# Shaping a minibinder for a NUMOD4 domain

This site on a NUMOD4 domain-containing protein from *Lactococcus garvieae* poses a mixed chemical problem. Its loops and strands place tyrosine and methionine beside arginines and asparagines, so a binder must cover greasy surface while accommodating charges and hydrogen-bonding groups.

Target sequence: MNEEWRDIVGYENIYQVSNLGRVRSLHYGRIRILAQAENIDGYLVVNLCVNMNKKSLRVHRLVASAFITNPQNKPQVNHIDENKKNNQIKNLEWTTEKENSNYGTRTKRAADSRRGMKYSLNHKSTAWKLEAMSR

Starting binder, 88 residues: SDEDEEELEELLKKVAKMTLEQFKKAVKKYNEIHGPEVDDFSDIEEIESVEEFENMVKFQLKQLRKGKLTGEEIRKMIKFFKELLKLQ

All structures and binding changes here are computed predictions, not measurements. Each round mutates the reference, meaning the best design so far. Target residues are labelled as such; all others belong to the binder.

## Round 1: D40G and E46G

In the binder's loop, D40 rests on target M52, while E46 salt-bridges target R32. Predicted effect on affinity: detrimental.

G40 only grazes the target, and G46 keeps a backbone hydrogen bond to target R30 but loses the salt bridge. The glycines may loosen the loop, though their effects cannot be separated.

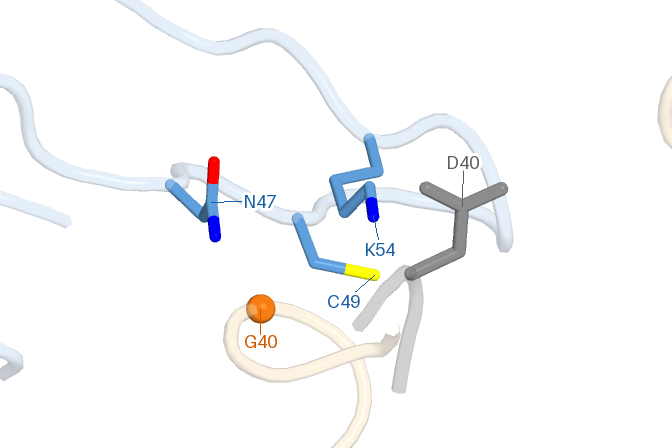
D40G near target N47, C49 and K54, with the old binder overlaid on the new pose (old side chain gray, new orange, target blue). Each close-up shows one of several predicted models, with close polar atoms joined by dashes; a bond that most other predictions lack is treated as absent in the text.

## Round 2: D43P

Loop residue D43 lies against target H27, Y28 and C49, hydrogen-bonding to the tyrosine. The computed verdict on D43P is improved binding.

Proline keeps that packing without the hydrogen bond, and E46 gains a backbone bond to target R32. A compact, uncharged ring probably suits this patch and steadies the loop. D43P joins the reference.

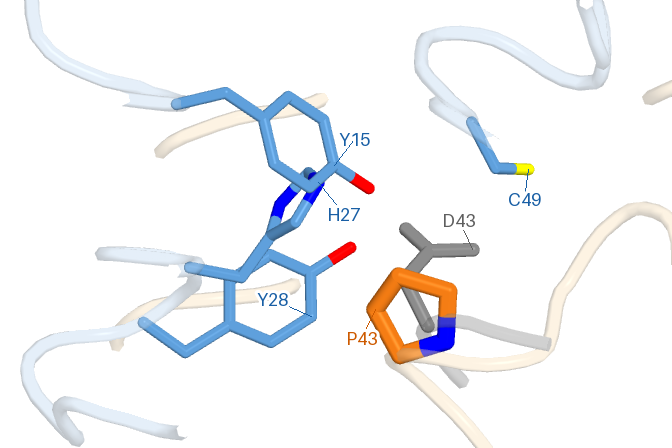
D43P beside target Y15, H27, Y28 and C49.

## Round 3: E73Q and M77F

On helix 4, E73 touches target N51, and M77 meets target N51 and M52. Predicted outcome: loss of affinity.

Q73 makes only glancing contact, while F77 retains methionine's partners. Either the lost charge or the added bulk could be responsible.

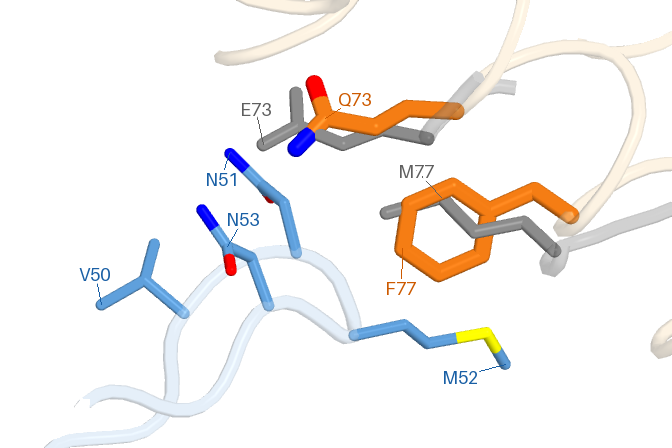
E73Q and M77F with target V50, N51, M52 and N53.

## Round 4: M77F

Now M77, against target N51 and M52, changes alone. The expected effect on affinity is detrimental.

The ring reaches the same residues, but F59 loses contact with target V50. Flexible methionine may fit where a rigid ring disturbs nearby packing.

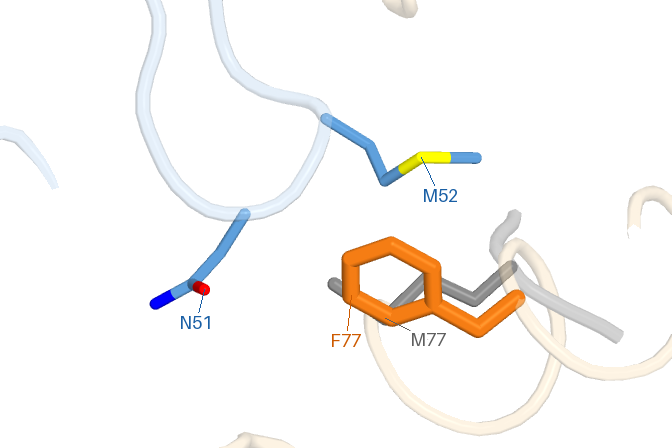
M77F next to target N51 and M52.

## Round 5: Q63L

Q63, on helix 3, only brushes target N51. The modelled verdict is sharply reduced binding.

Leucine's contact is equally faint; F59 leaves target V50, and D39 meets target K54. These shifts hardly explain so large a loss, though the position may need a polar group.

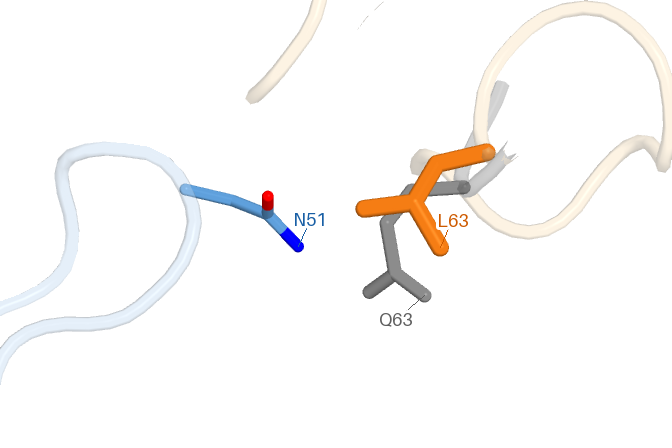
Q63L near target N51.

## Round 6: E46I

E46 pairs with target R32 and makes backbone hydrogen bonds to target R30 and R32. Predicted outcome: a large loss of affinity.

Isoleucine keeps the packing and backbone bond at target R32, but loses the salt bridge and the bond to target R30. Branching close to the backbone may strain the loop.

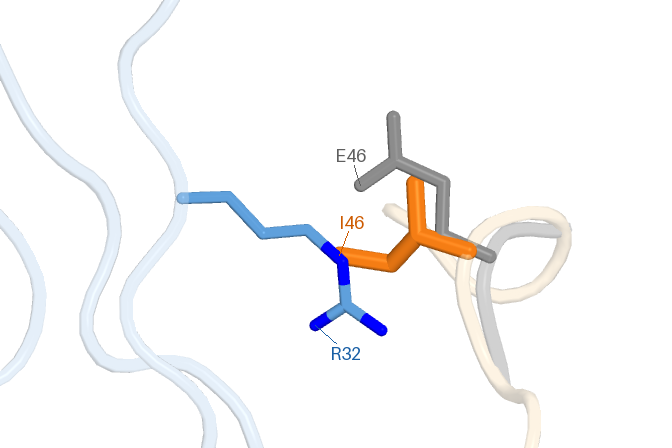
E46I alongside target R32.

## Round 7: F59Y and F80M

F59, on helix 3, nestles among target I14, Y28 and V50; F80, on helix 4, covers target M52. Predicted effect on affinity: strongly detrimental.

Y59 retains only target Y28, while M80 still reaches target M52. A hydroxyl may be unwelcome in this greasy patch, but neither mutation is tested alone.

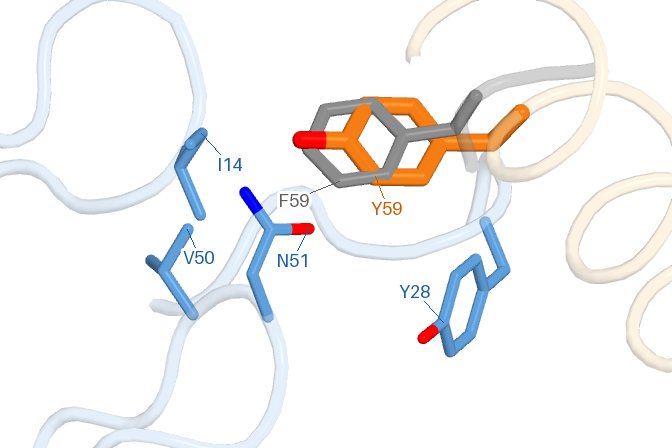
F59Y among target I14, Y28, V50 and N51.

## Round 8: N55H and K68D

N55, on helix 3, leans on target Y28 and hydrogen-bonds to its backbone. Loop residue K68 skims target N51. The computed verdict is greatly reduced binding.

The binder cannot be placed reliably, so there are no new contacts to interpret. Losing asparagine's hydrogen bond is one possible cause.

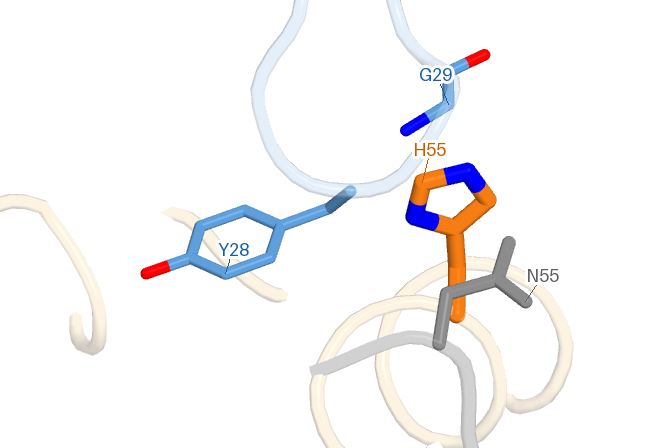
N55H with target Y28 and G29.

## Round 9: N55Y

N55, bonded to the backbone of target Y28, now changes by itself. Predicted outcome: a steep loss of affinity.

Y55 lies against target Y28 and G29 without that bond, and F59 loses target Y28. New contacts from I44, E48 and E52 do not compensate, suggesting that the small amide provides a fit that rings cannot.

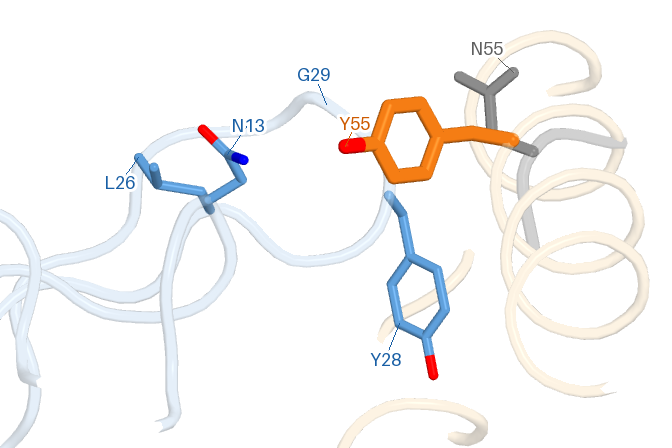
N55Y near target N13, L26, Y28 and G29.

## Round 10: P43L and Q63L

P43 sits against target H27, Y28 and C49, while Q63 grazes target N51. The expected effect on affinity is severely detrimental.

No dependable arrangement emerges. Because Q63L is already costly alone, this round says little about leucine at position 43.

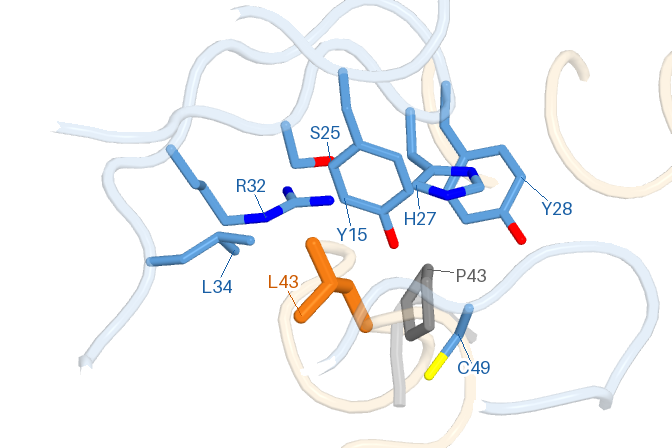
P43L amid target residues including H27, Y28 and C49.

## Round 11: E46P

E46 holds target R32 by charge, and target R30 and R32 through backbone bonds. The modelled verdict is much weaker binding.

Proline scarcely reaches either arginine. E45 finds new partners, but P43 loses target H27 and C49. Lacking an amide hydrogen and restricting backbone angles, proline probably reshapes the loop.

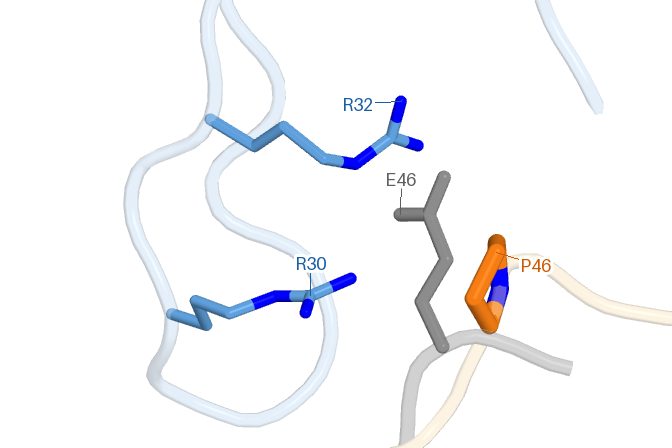
E46P with target R30 and R32.

## Round 12: E48R and Q63F

Loop residue E48 lightly touches target R30, as Q63 does target N51. Predicted outcome: a major loss of affinity.

The binder's placement becomes uncertain. Repulsion between arginines and a bulky nonpolar ring at position 63 are both plausible causes.

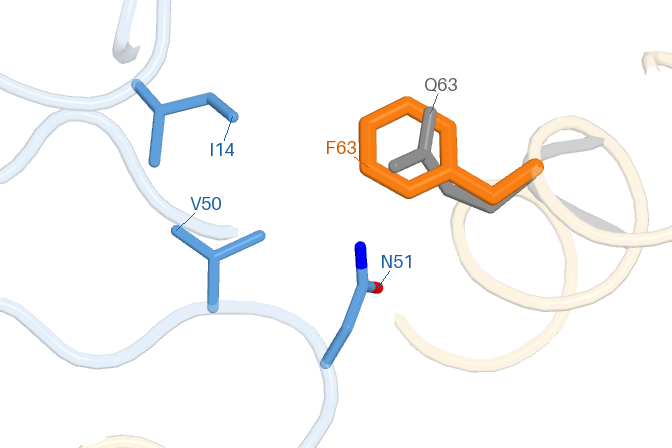
Q63F near target I14, V50 and N51, with the variant overlaid on the earlier design's pose.

## Round 13: E46A and K66E

E46 carries the salt bridge to target R32, whereas K66, on helix 3, has no lasting target contact. Predicted effect on affinity: beneficial.

A46 keeps the packing and backbone bond at target R32, and E66 still has no steady partner. E48 now salt-bridges target R30 and Q60 hydrogen-bonds to target N51, although F59 loses target V50.

The salt bridge from position 46 is therefore dispensable here. Alanine may preserve a loop shape that glycine, isoleucine and proline disfavor, while E66 may help attract this basic site from a distance. Neither earns sole credit, and both enter the reference.

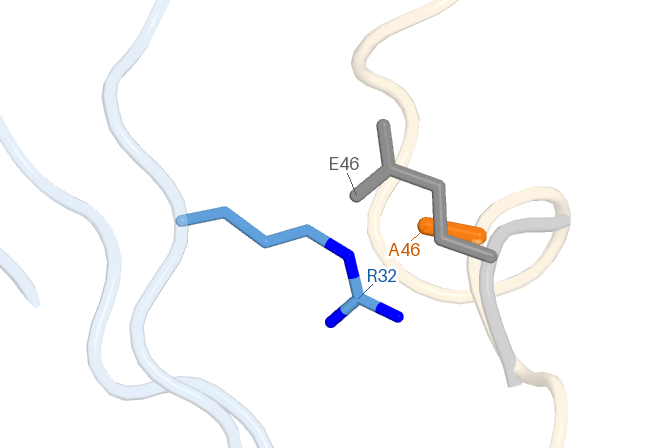
E46A beside target R32.

## Round 14: Q60H and E73Q

Q60, on helix 3, hydrogen-bonds to target N51. E73 touches that residue and bonds to target N53. The computed verdict is reduced binding.

H60 merely brushes target Y28, Q73 bonds to the backbone of target N51, and K76 loses its bond to target N53. Disruption of this polar network is the likely cost.

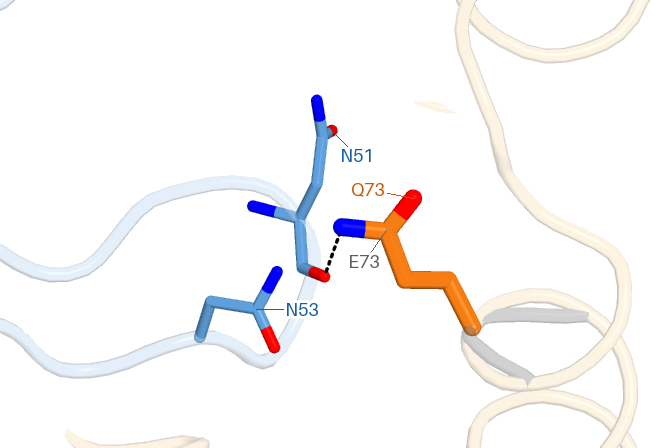
E73Q with target N51 and N53, the old binder overlaid on the new pose.

## Round 15: D4E and Q63E

D4, on helix 1, makes no persistent target contact, and Q63 skims target N51. Predicted outcome: essentially no change in affinity.

E4 remains uninvolved. E63 hydrogen-bonds to target N51, perhaps offsetting packing lost at A46 and E73. The reference stays as it is.

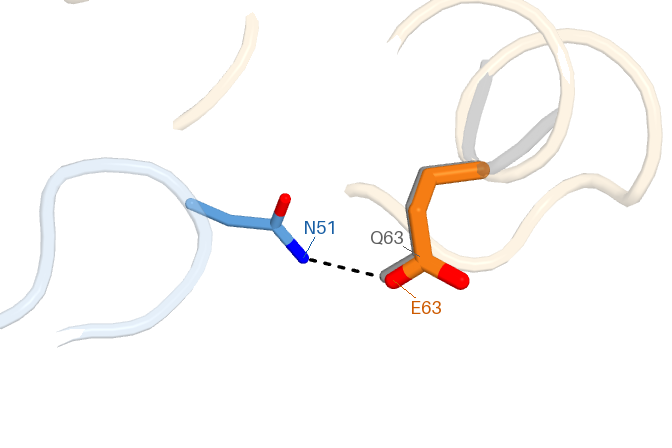
Q63E next to target N51.

## Round 16: P43Y

P43 fits against target H27, Y28 and C49. The expected effect of P43Y on affinity is highly detrimental.

No trustworthy bound structure results. Tyrosine is probably too large for this spot, and it also removes proline's backbone restraint.

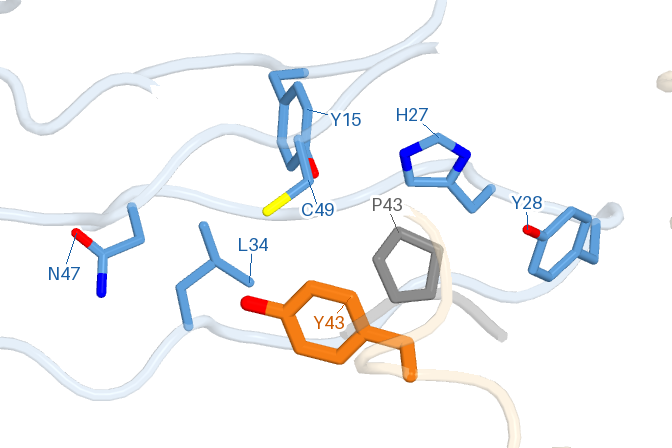
P43Y with target residues including Y15, H27, Y28 and C49.

## Round 17: F41Y and Q60H

Loop residue F41 rests on target L34, and Q60 bonds to target N51. The modelled verdict is reduced binding.

Y41 shifts to target R32, while H60 hydrogen-bonds to target Y28 and N51. Lost hydrophobic packing may matter, but Q60H also appears in round 14, so the cause remains open.

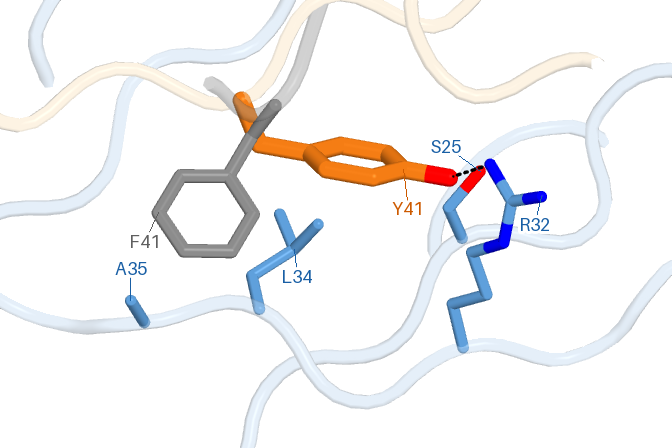
F41Y near target S25, R32, L34 and A35.

## The final design

The best design carries D43P, E46A and K66E, and is predicted to bind far better than the starting binder, with a confidently modelled interface.

Final sequence: SDEDEEELEELLKKVAKMTLEQFKKAVKKYNEIHGPEVDDFSPIEAIESVEEFENMVKFQLKQLREGKLTGEEIRKMIKFFKELLKLQ

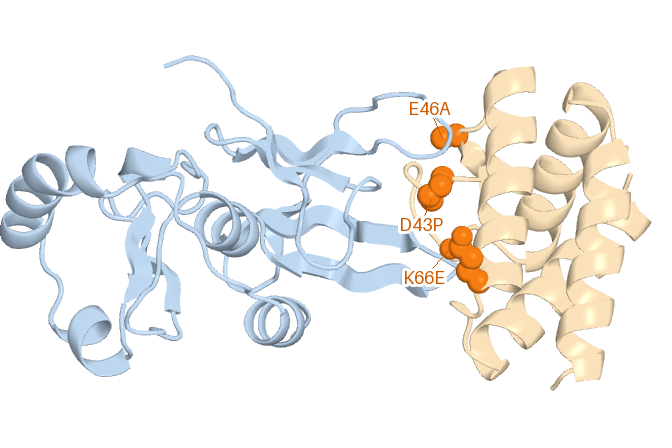
The final complex, with the target pale blue, the binder pale orange, and the D43P, E46A and K66E side chains as orange spheres.

## What this target wants

The predictions favor surrounding target Y28 with P43, I47, E52, N55, M56 and F59. Compact proline is the best residue tried at position 43, and position 55 favors asparagine, whose amide reaches the target backbone. Aromatic replacements fare badly at both.

Around target R30 and R32, the favored design combines a small alanine at position 46, backbone bond to the latter intact, with acidic side chains at 48 and 52. That alanine is tested only alongside K66E.

Nonpolar side chains cover the greasy patches: F41 on target L34, F59 on target I14, and M77 and F80 on target M52. Polar Q60, E73 and K76 engage target N51 and N53, while position 63 accepts glutamine or glutamate.

The predictions argue most directly against tyrosine at 43 or 55, isoleucine or proline at 46, leucine at 63 and phenylalanine at 77. Loop glycines, histidine at 60 and added hydroxyls at 41 or 59 also look unfavorable, though that evidence comes only from paired mutations.